Reshaping a nanobody against a Flavobacteriaceae pathogenicity island protein

The surface this nanobody covered was mostly helical, with leucine, isoleucine and tyrosine side chains lying among many acidic ones. It belonged to a pathogenicity island protein from Flavobacteriaceae, and the sequence used may represent just one domain.

Target: MYKITAKDIKQFLFNEDNGFLIKYHTMDGIDLVLLDKLYDILEELKMDWKYKENVPKDILHYLMTVVPGLYHDLELYKDDEETYYIYNELIYNLSIAIEMCLNPDINDPHYNTPLKELGD

Starting nanobody, 124 residues: QVKLEESGGGSVQTGGSLRLTCAASGRTFIVAPMGWFRQAPGKEREFVSGINKLGTKTGYADSVKGRFTISRDNAKNTVDLQMNSLKPEDTAIYYCAAAKGVKLTSLISDYAYWGQGTQVTVSS

A model of the two together, with the target as the first chain:
């Protein structure tokens, strides 16, 4: 079966037309369809890495750009208090999901909790 | 994966009431504004009502203001449309939809997820 590559993640995040971070940076906001797909990518990576000692450095690099990238431009959205509040919560929850995606402890009581539910 | 399922449609006489429910599953209901659209035979799909995540902002098409009320129950993952004082011109297929952003909008192009629709028929 197809495995997610660093190139796939780079394209998902930074495609100049519709990349997840590009839309956010250009004031199109957090696209919820793309956010849903990001959670699916994270779930697949977590499953692929469950019993592995090491993860690809290039994939890890791109995953580590997401939360800082979102916080960097968060102030551009502050003109709508509701949007700003929702984005802060989405970014926080996404940070938890990325951490769990990388969690080496498969016996963590939350390990099998869907990543999108961890902030609930 | 986002899934939206409408229920509560049916036939009613003019002046009657119906309550539509949209059950949502997946991540979108948590943060997305939700809307109701309708499509009468031979017409384009049109905005009926919408509600933001918090339930603090609502919108209504002029044709339904004062007669329809939208509400949201985040604990049940549902959005309801209470339709009172129904008229024959309210006859349509009603669709639940979820927005692709977090701001409430009446623009159909801003909605990314759609239910299959439920028929509402209002007889004279």
């Amino acid at each position: 079966m197809y495995k997610i590559t660093a190139k796939d993640i780079k394209q998902f995040l930074f495609n100049e037309d519709n990349g997840f971070l590009i839309k956010y940076h250009t004031m199109d906001g957090i696209d919820l369809v793309l956010l849903d797909k990001l959670y699916d990518i994270l779930e697949e990576l977590k499953m692929d890495w469950k019993y592995k000692e090491n993860v690809p450095k290039d994939i890890l690099h791109y995953l580590m750009t997401v939360v800082p990238g979102l916080y960097h431009d968060l102030e551009l959205y502050k003109d709508d208090e509701e949007t700003y509040y929702i984005y802060n919560e989405l970014i926080y929850n996404l940070s938890i999901a990325i951490e769990m995606c990388l969690n080496p402890d498969i016996n963590d009581p939350h390990y099998n909790t869907p990543l999108k539910e961890l902030g609930d | 994966q986002v899934k939206l399922e409408e229920s509560g449609g049916g036939s009613v006489q003019t002046g009657g009431s119906l309550r539509l429910t949209c059950a949502a599953s997946g991540r979108t209901f948590i943060v997305a504004p939700m809307g109701w659209f309708r499509q009468a035979p031979g017409k384009e799909r049109e905005f009926v009502s919408g509600i933001n995540k918090l339930g603090t902002k609502t919108g209504y098409a002029d044709s339904v203001k004062g007669r329809f009320t939208i509400s949201r129950d985040n604990a049940k993952n549902t959005v309801d449309l209470q339709m009172n004082s129904l008229k024959p011109e309210d006859t349509a297929i009603y669709y639940c939809a979820a927005a692709k952003g977090v701001k409430l909008t009446s623009l159909i192009s801003d909605y990314a997820y759609w239910g299959q629709g439920t028929q509402v028929t209002v007889s004279s």

Residues are numbered sequentially along each chain, not by an antibody scheme. All structures and binding effects here were predicted by a model, and none is an experimental result. Each step made one or two replacements in the parent, meaning the best design up to that point, and was compared with it.

The first step combined R27Y and A32F in the binder's CDR1 loop. Arg27 had formed a salt bridge with the target's Asp40 and rested against Asp36 and the like-charged Lys116, while Ala32 grazed the target's Leu32. Predicted affinity was much lower, and the parent was kept. The variant could not be placed reliably on the target. Losing a positive charge beside acidic residues may have hurt, as may the bulk of phenylalanine.

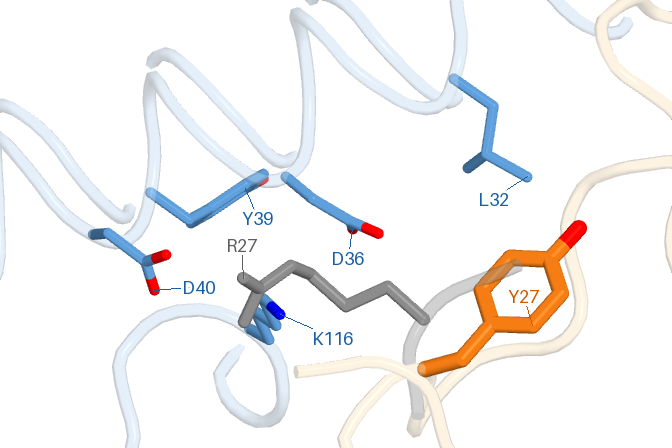
R27Y near Asp36, Asp40 and Lys116, with the old side chain in gray, the new one in orange and target residues in blue. Here and below, any dashes link polar atoms that lie close in one sampled model; the text goes by what most predictions agree on, which may be fewer bonds.

V102N changed a CDR3 valine that nestled against the target's Leu32, Thr83, Ile86 and Tyr87. The modelled interface deteriorated sharply, so valine stayed. No trustworthy binding geometry emerged, but this lone replacement suggested that the largely hydrophobic patch was a poor home for an amide, which is costly to bury without hydrogen-bond partners.

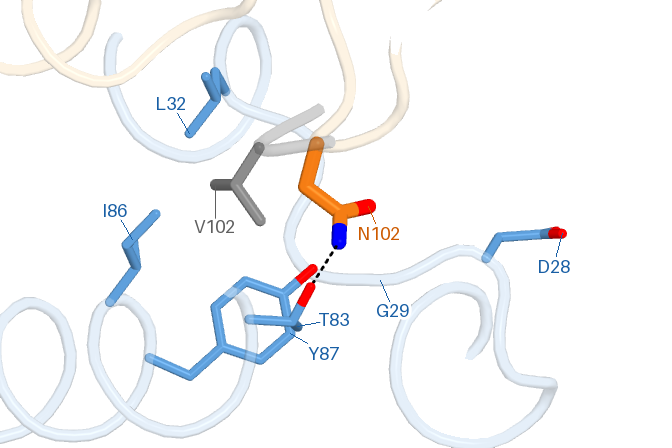
V102N beside the target's Leu32, Thr83, Ile86 and Tyr87.

Next came K57E in CDR2 with A99Y in CDR3. Lys57 had made a salt bridge with the target's Glu82, and Ala99 had lightly touched Leu32. The pair gave far lower predicted affinity and was discarded. With the pose uncertain, either repulsion between glutamates or crowding by the tyrosine could have been responsible.

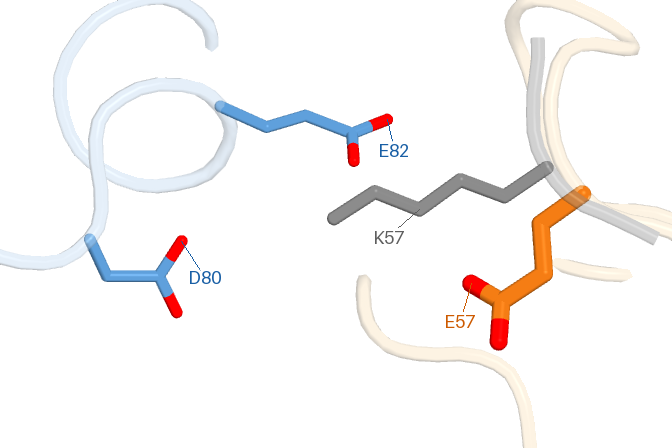
K57E near the target's Asp80 and Glu82.

G101E and A112G altered two CDR3 residues with only glancing contacts, Gly101 to the target's Ile30 and Leu32, and Ala112 to its Val33. The modelled interface deteriorated, and neither was retained. There was no dependable pose to inspect. Adding acid near an acidic surface was one possible cause, and moving a glycine may also have changed the shapes the loop could adopt.

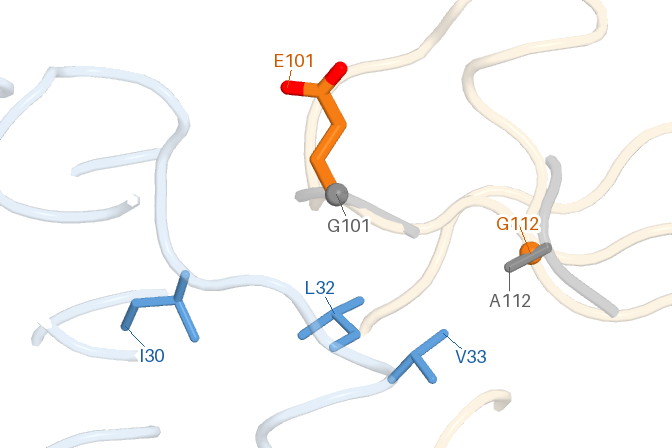
G101E and A112G with the target's Ile30, Leu32 and Val33.

R27K with V102S revisited the arginine paired with the target's Asp40 and the valine on the patch around Ile86. Predicted affinity was again far lower, leaving the parent in place. The model could not settle on a binding arrangement. Since lysine preserved the charge, the small, polar serine was the likelier culprit, though the two were not tested separately.

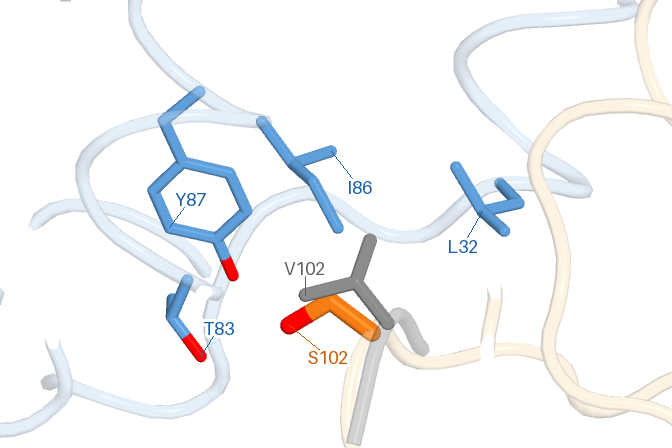
V102S laid onto the parent's pose, beside the target's Leu32, Thr83, Ile86 and Tyr87.

L54F replaced a CDR2 leucine that leaned on the target's Glu82. The modelled interface improved, and this variant became the parent. Phe54 kept the Glu82 contact and also reached Tyr85 and Ile86, so the broad ring probably covered hydrophobic helix surface that leucine had left open. Elsewhere, the binder's Arg27 no longer held its charge close to the target's Lys116.

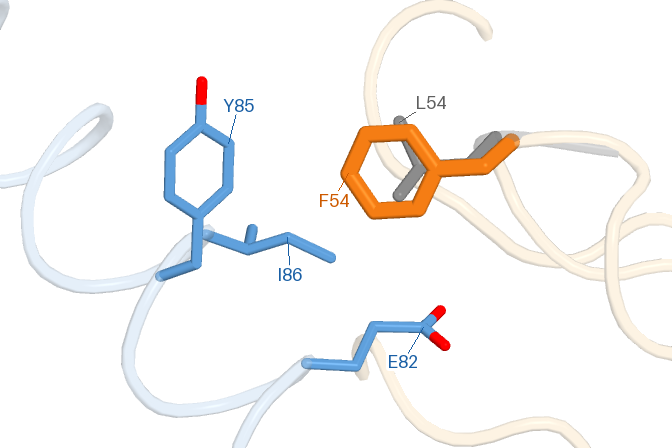
L54F against the target's Glu82, Tyr85 and Ile86.

The following step paired K100S and L107A in CDR3. Lys100 had made a backbone-to-backbone hydrogen bond with the target's Leu32, while Leu107 had no consistent contact. Predicted affinity was essentially unchanged, and the parent was retained. Ser100 made the same bond and Ala107 stayed clear of the target. A main-chain interaction can survive a side-chain swap, which likely explained the tolerance.

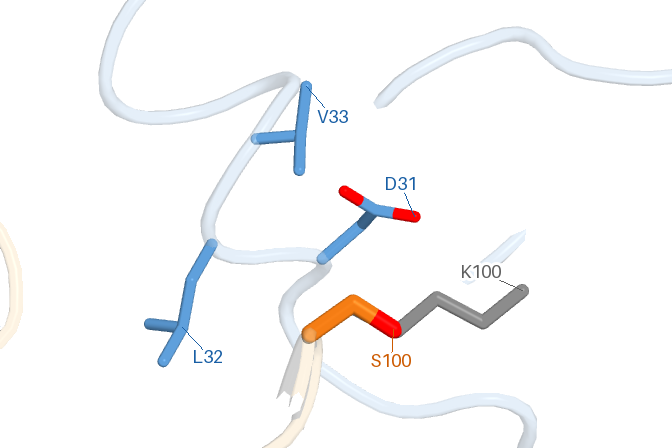
K100S next to the target's Asp31, Leu32 and Val33.

K53G and T56R both fell in CDR2, where Lys53 lay against the target's Ile86 and Thr56 brushed Glu82. A steep deterioration of the modelled interface ruled out the pair. Neither new residue held a contact, and the binder's Phe54 lost its packing on Glu82. Glycine removed lysine's hydrocarbon stem and may have loosened the loop, while arginine found no stable salt bridge despite the nearby acid.

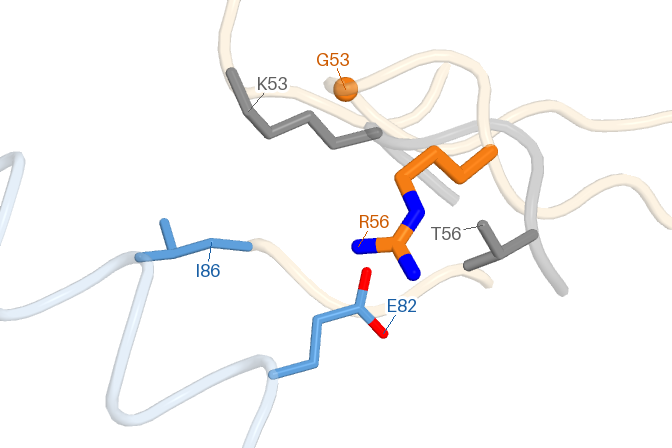
K53G and T56R near the target's Glu82 and Ile86.

V102A and K103R changed the CDR3 valine on the target's Ile86 patch and the neighboring lysine, which had a salt bridge to Asp80. Predicted affinity was much lower, and both were dropped. The complex was too uncertain to read contacts from. Alanine may have left the patch underfilled, although a cost from the bulkier arginine could not be excluded.

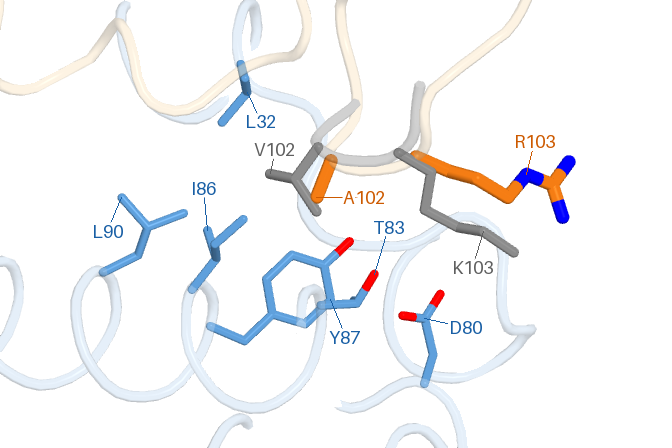
V102A and K103R with the target's Leu32, Asp80, Thr83, Ile86 and Tyr87.

R27S was then tried with Y113H. In this parent, Arg27 rested on the target's Lys116, and Tyr113 in CDR3 covered Val33 while hydrogen bonding to Asp36. The modelled interface deteriorated, so the parent stood. Ser27 made no lasting contact, His113 only skimmed Val33, and the binder's Lys57 lost its bridge to Glu82. Both new side chains were probably too short to reach the old partners.

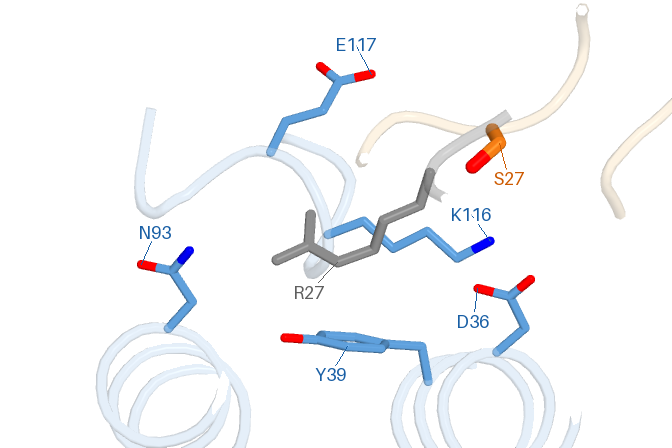
R27S near the target's Asp36, Tyr39 and Lys116.

P33V in CDR1 and I108V in CDR3 replaced residues that had no persistent contact with the target. Predicted affinity was higher, and both passed into the new parent. Neither valine engaged the target, but other binder residues rearranged. Thr56 gained a hydrogen bond to Glu82, Lys57 switched its salt bridge from Glu82 to Asp80, Lys103 lost its bridge to Asp80, and Val102 came away from Leu32. These exchanges did not clearly explain the gain, which may have come from altered loop shape.

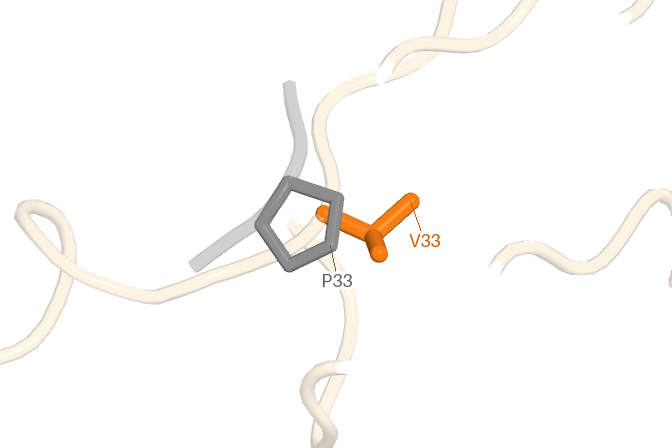
P33V in the binder, with no target residue close enough to draw.

F54L and V102I came next. Phe54 had spanned the target's Glu82, Tyr85 and Ile86, and Val102 had sat on Thr83, Ile86 and Tyr87. The modelled interface deteriorated greatly, and the parent was kept. Ile102 touched the same residues as valine, but Leu54 reached only Glu82, and the binder's Thr56 and Lys57 lost their polar contacts. Given the earlier result for L54F alone, removing the ring probably contributed, leaving isoleucine's own effect unclear.

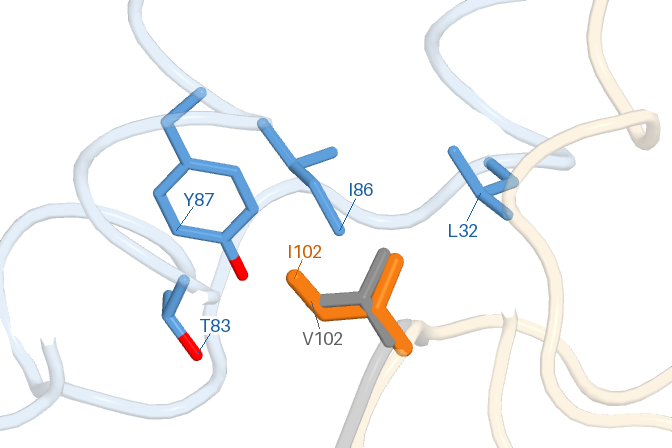
V102I beside the target's Leu32, Thr83, Ile86 and Tyr87.

K53R and K100Y exchanged the binder lysine that packed on the target's Ile86 and the one whose backbone bonded to Leu32. With predicted affinity far lower, neither was carried forward. No convincing pose was found. Serine had been tolerated at position 100, so tyrosine may have been too bulky there, or arginine may have fitted less well against Ile86.

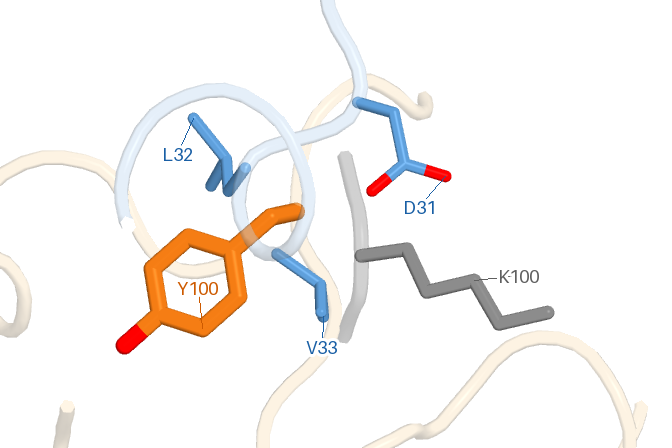
K100Y laid onto the parent's pose, near the target's Asp31, Leu32 and Val33.

Another step joined M34V in CDR1 to K103N in CDR3. Met34 had no regular target contact, and Lys103 by now only grazed Asp80 and Thr83. The modelled interface improved, making this the parent. The new residues' contacts were no different, but the binder shifted on the target. Its Gln1 gained a backbone hydrogen bond to Asp36, and Arg27 traded a salt bridge with Asp120 for one with Asp36, also bonding to that residue's backbone. The binder's Thr28 let go of Leu32 and Asp36. The benefit probably came from this reseating, and neither replacement could be credited alone.

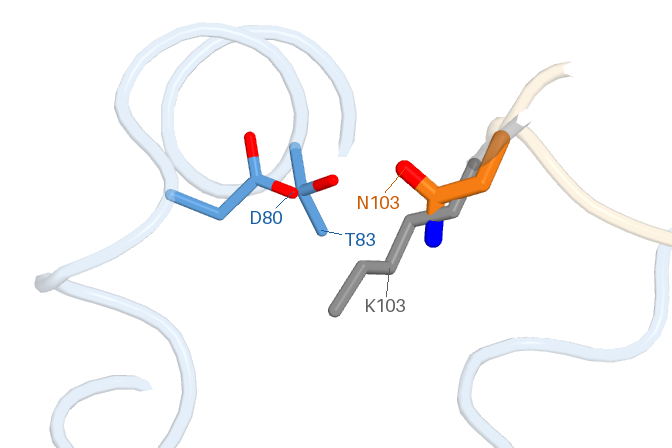
K103N near the target's Asp80 and Thr83.

F29L replaced a CDR1 phenylalanine that packed against the target's Tyr39, Leu115 and Glu117. Predicted affinity was much lower, and phenylalanine stayed. Leu29 made no stable contact, and the binder adopted a different pose. The ring had apparently helped anchor CDR1 between a target helix and loop, where hydrophobicity alone was not enough.

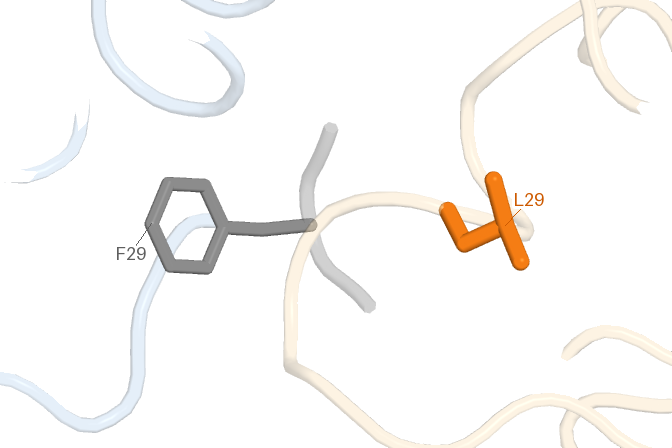
F29L with the parent laid onto the new pose, and no target residue close enough to draw.

The best design was therefore the one carrying P33V, M34V, L54F, K103N and I108V. Its predicted affinity was far higher than that of the start, and its interface was modelled with confidence.

Final nanobody: QVKLEESGGGSVQTGGSLRLTCAASGRTFIVAVVGWFRQAPGKEREFVSGINKFGTKTGYADSVKGRFTISRDNAKNTVDLQMNSLKPEDTAIYYCAAAKGVNLTSLVSDYAYWGQGTQVTVSS

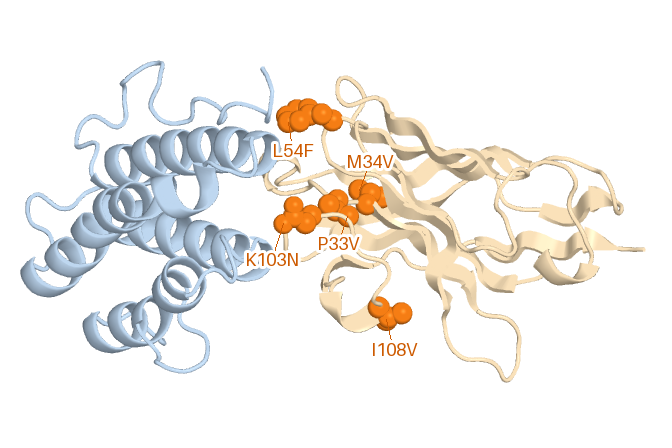
The final complex, with the target in pale blue, the binder in pale orange and side chains that differ from the start as orange spheres.

Against this target, the predictions favored hydrophobic anchors of the right shape, with the clearest evidence coming from single replacements. Binder position 54 preferred phenylalanine over leucine against the target's Tyr85 and Ile86, as did position 29 against Tyr39 and Leu115. Position 102 did best with valine on Thr83, Ile86 and Tyr87.

Around these anchors, the favored design met the target's acids with positive charge and hydrogen-bond donors: Arg27 for Asp36, Asp40 and Glu43, Asn52 and Thr56 for Glu82, Thr28 for Glu117, and Tyr113 for Asp36. The binder's Ile30 packed on Leu35 and Lys53 on Ile86 and Leu118, while position 100 bonded to Leu32 through its backbone. Conservative changes among residues with little or no contact were also worth exploring. The predictions argued against a polar side chain at 102 or leucine in place of either phenylalanine and, less firmly because the replacements came in pairs, against added acid near the interface, bulky rings at 32, 99 or 100, and shorter side chains at 27, 53 or 113.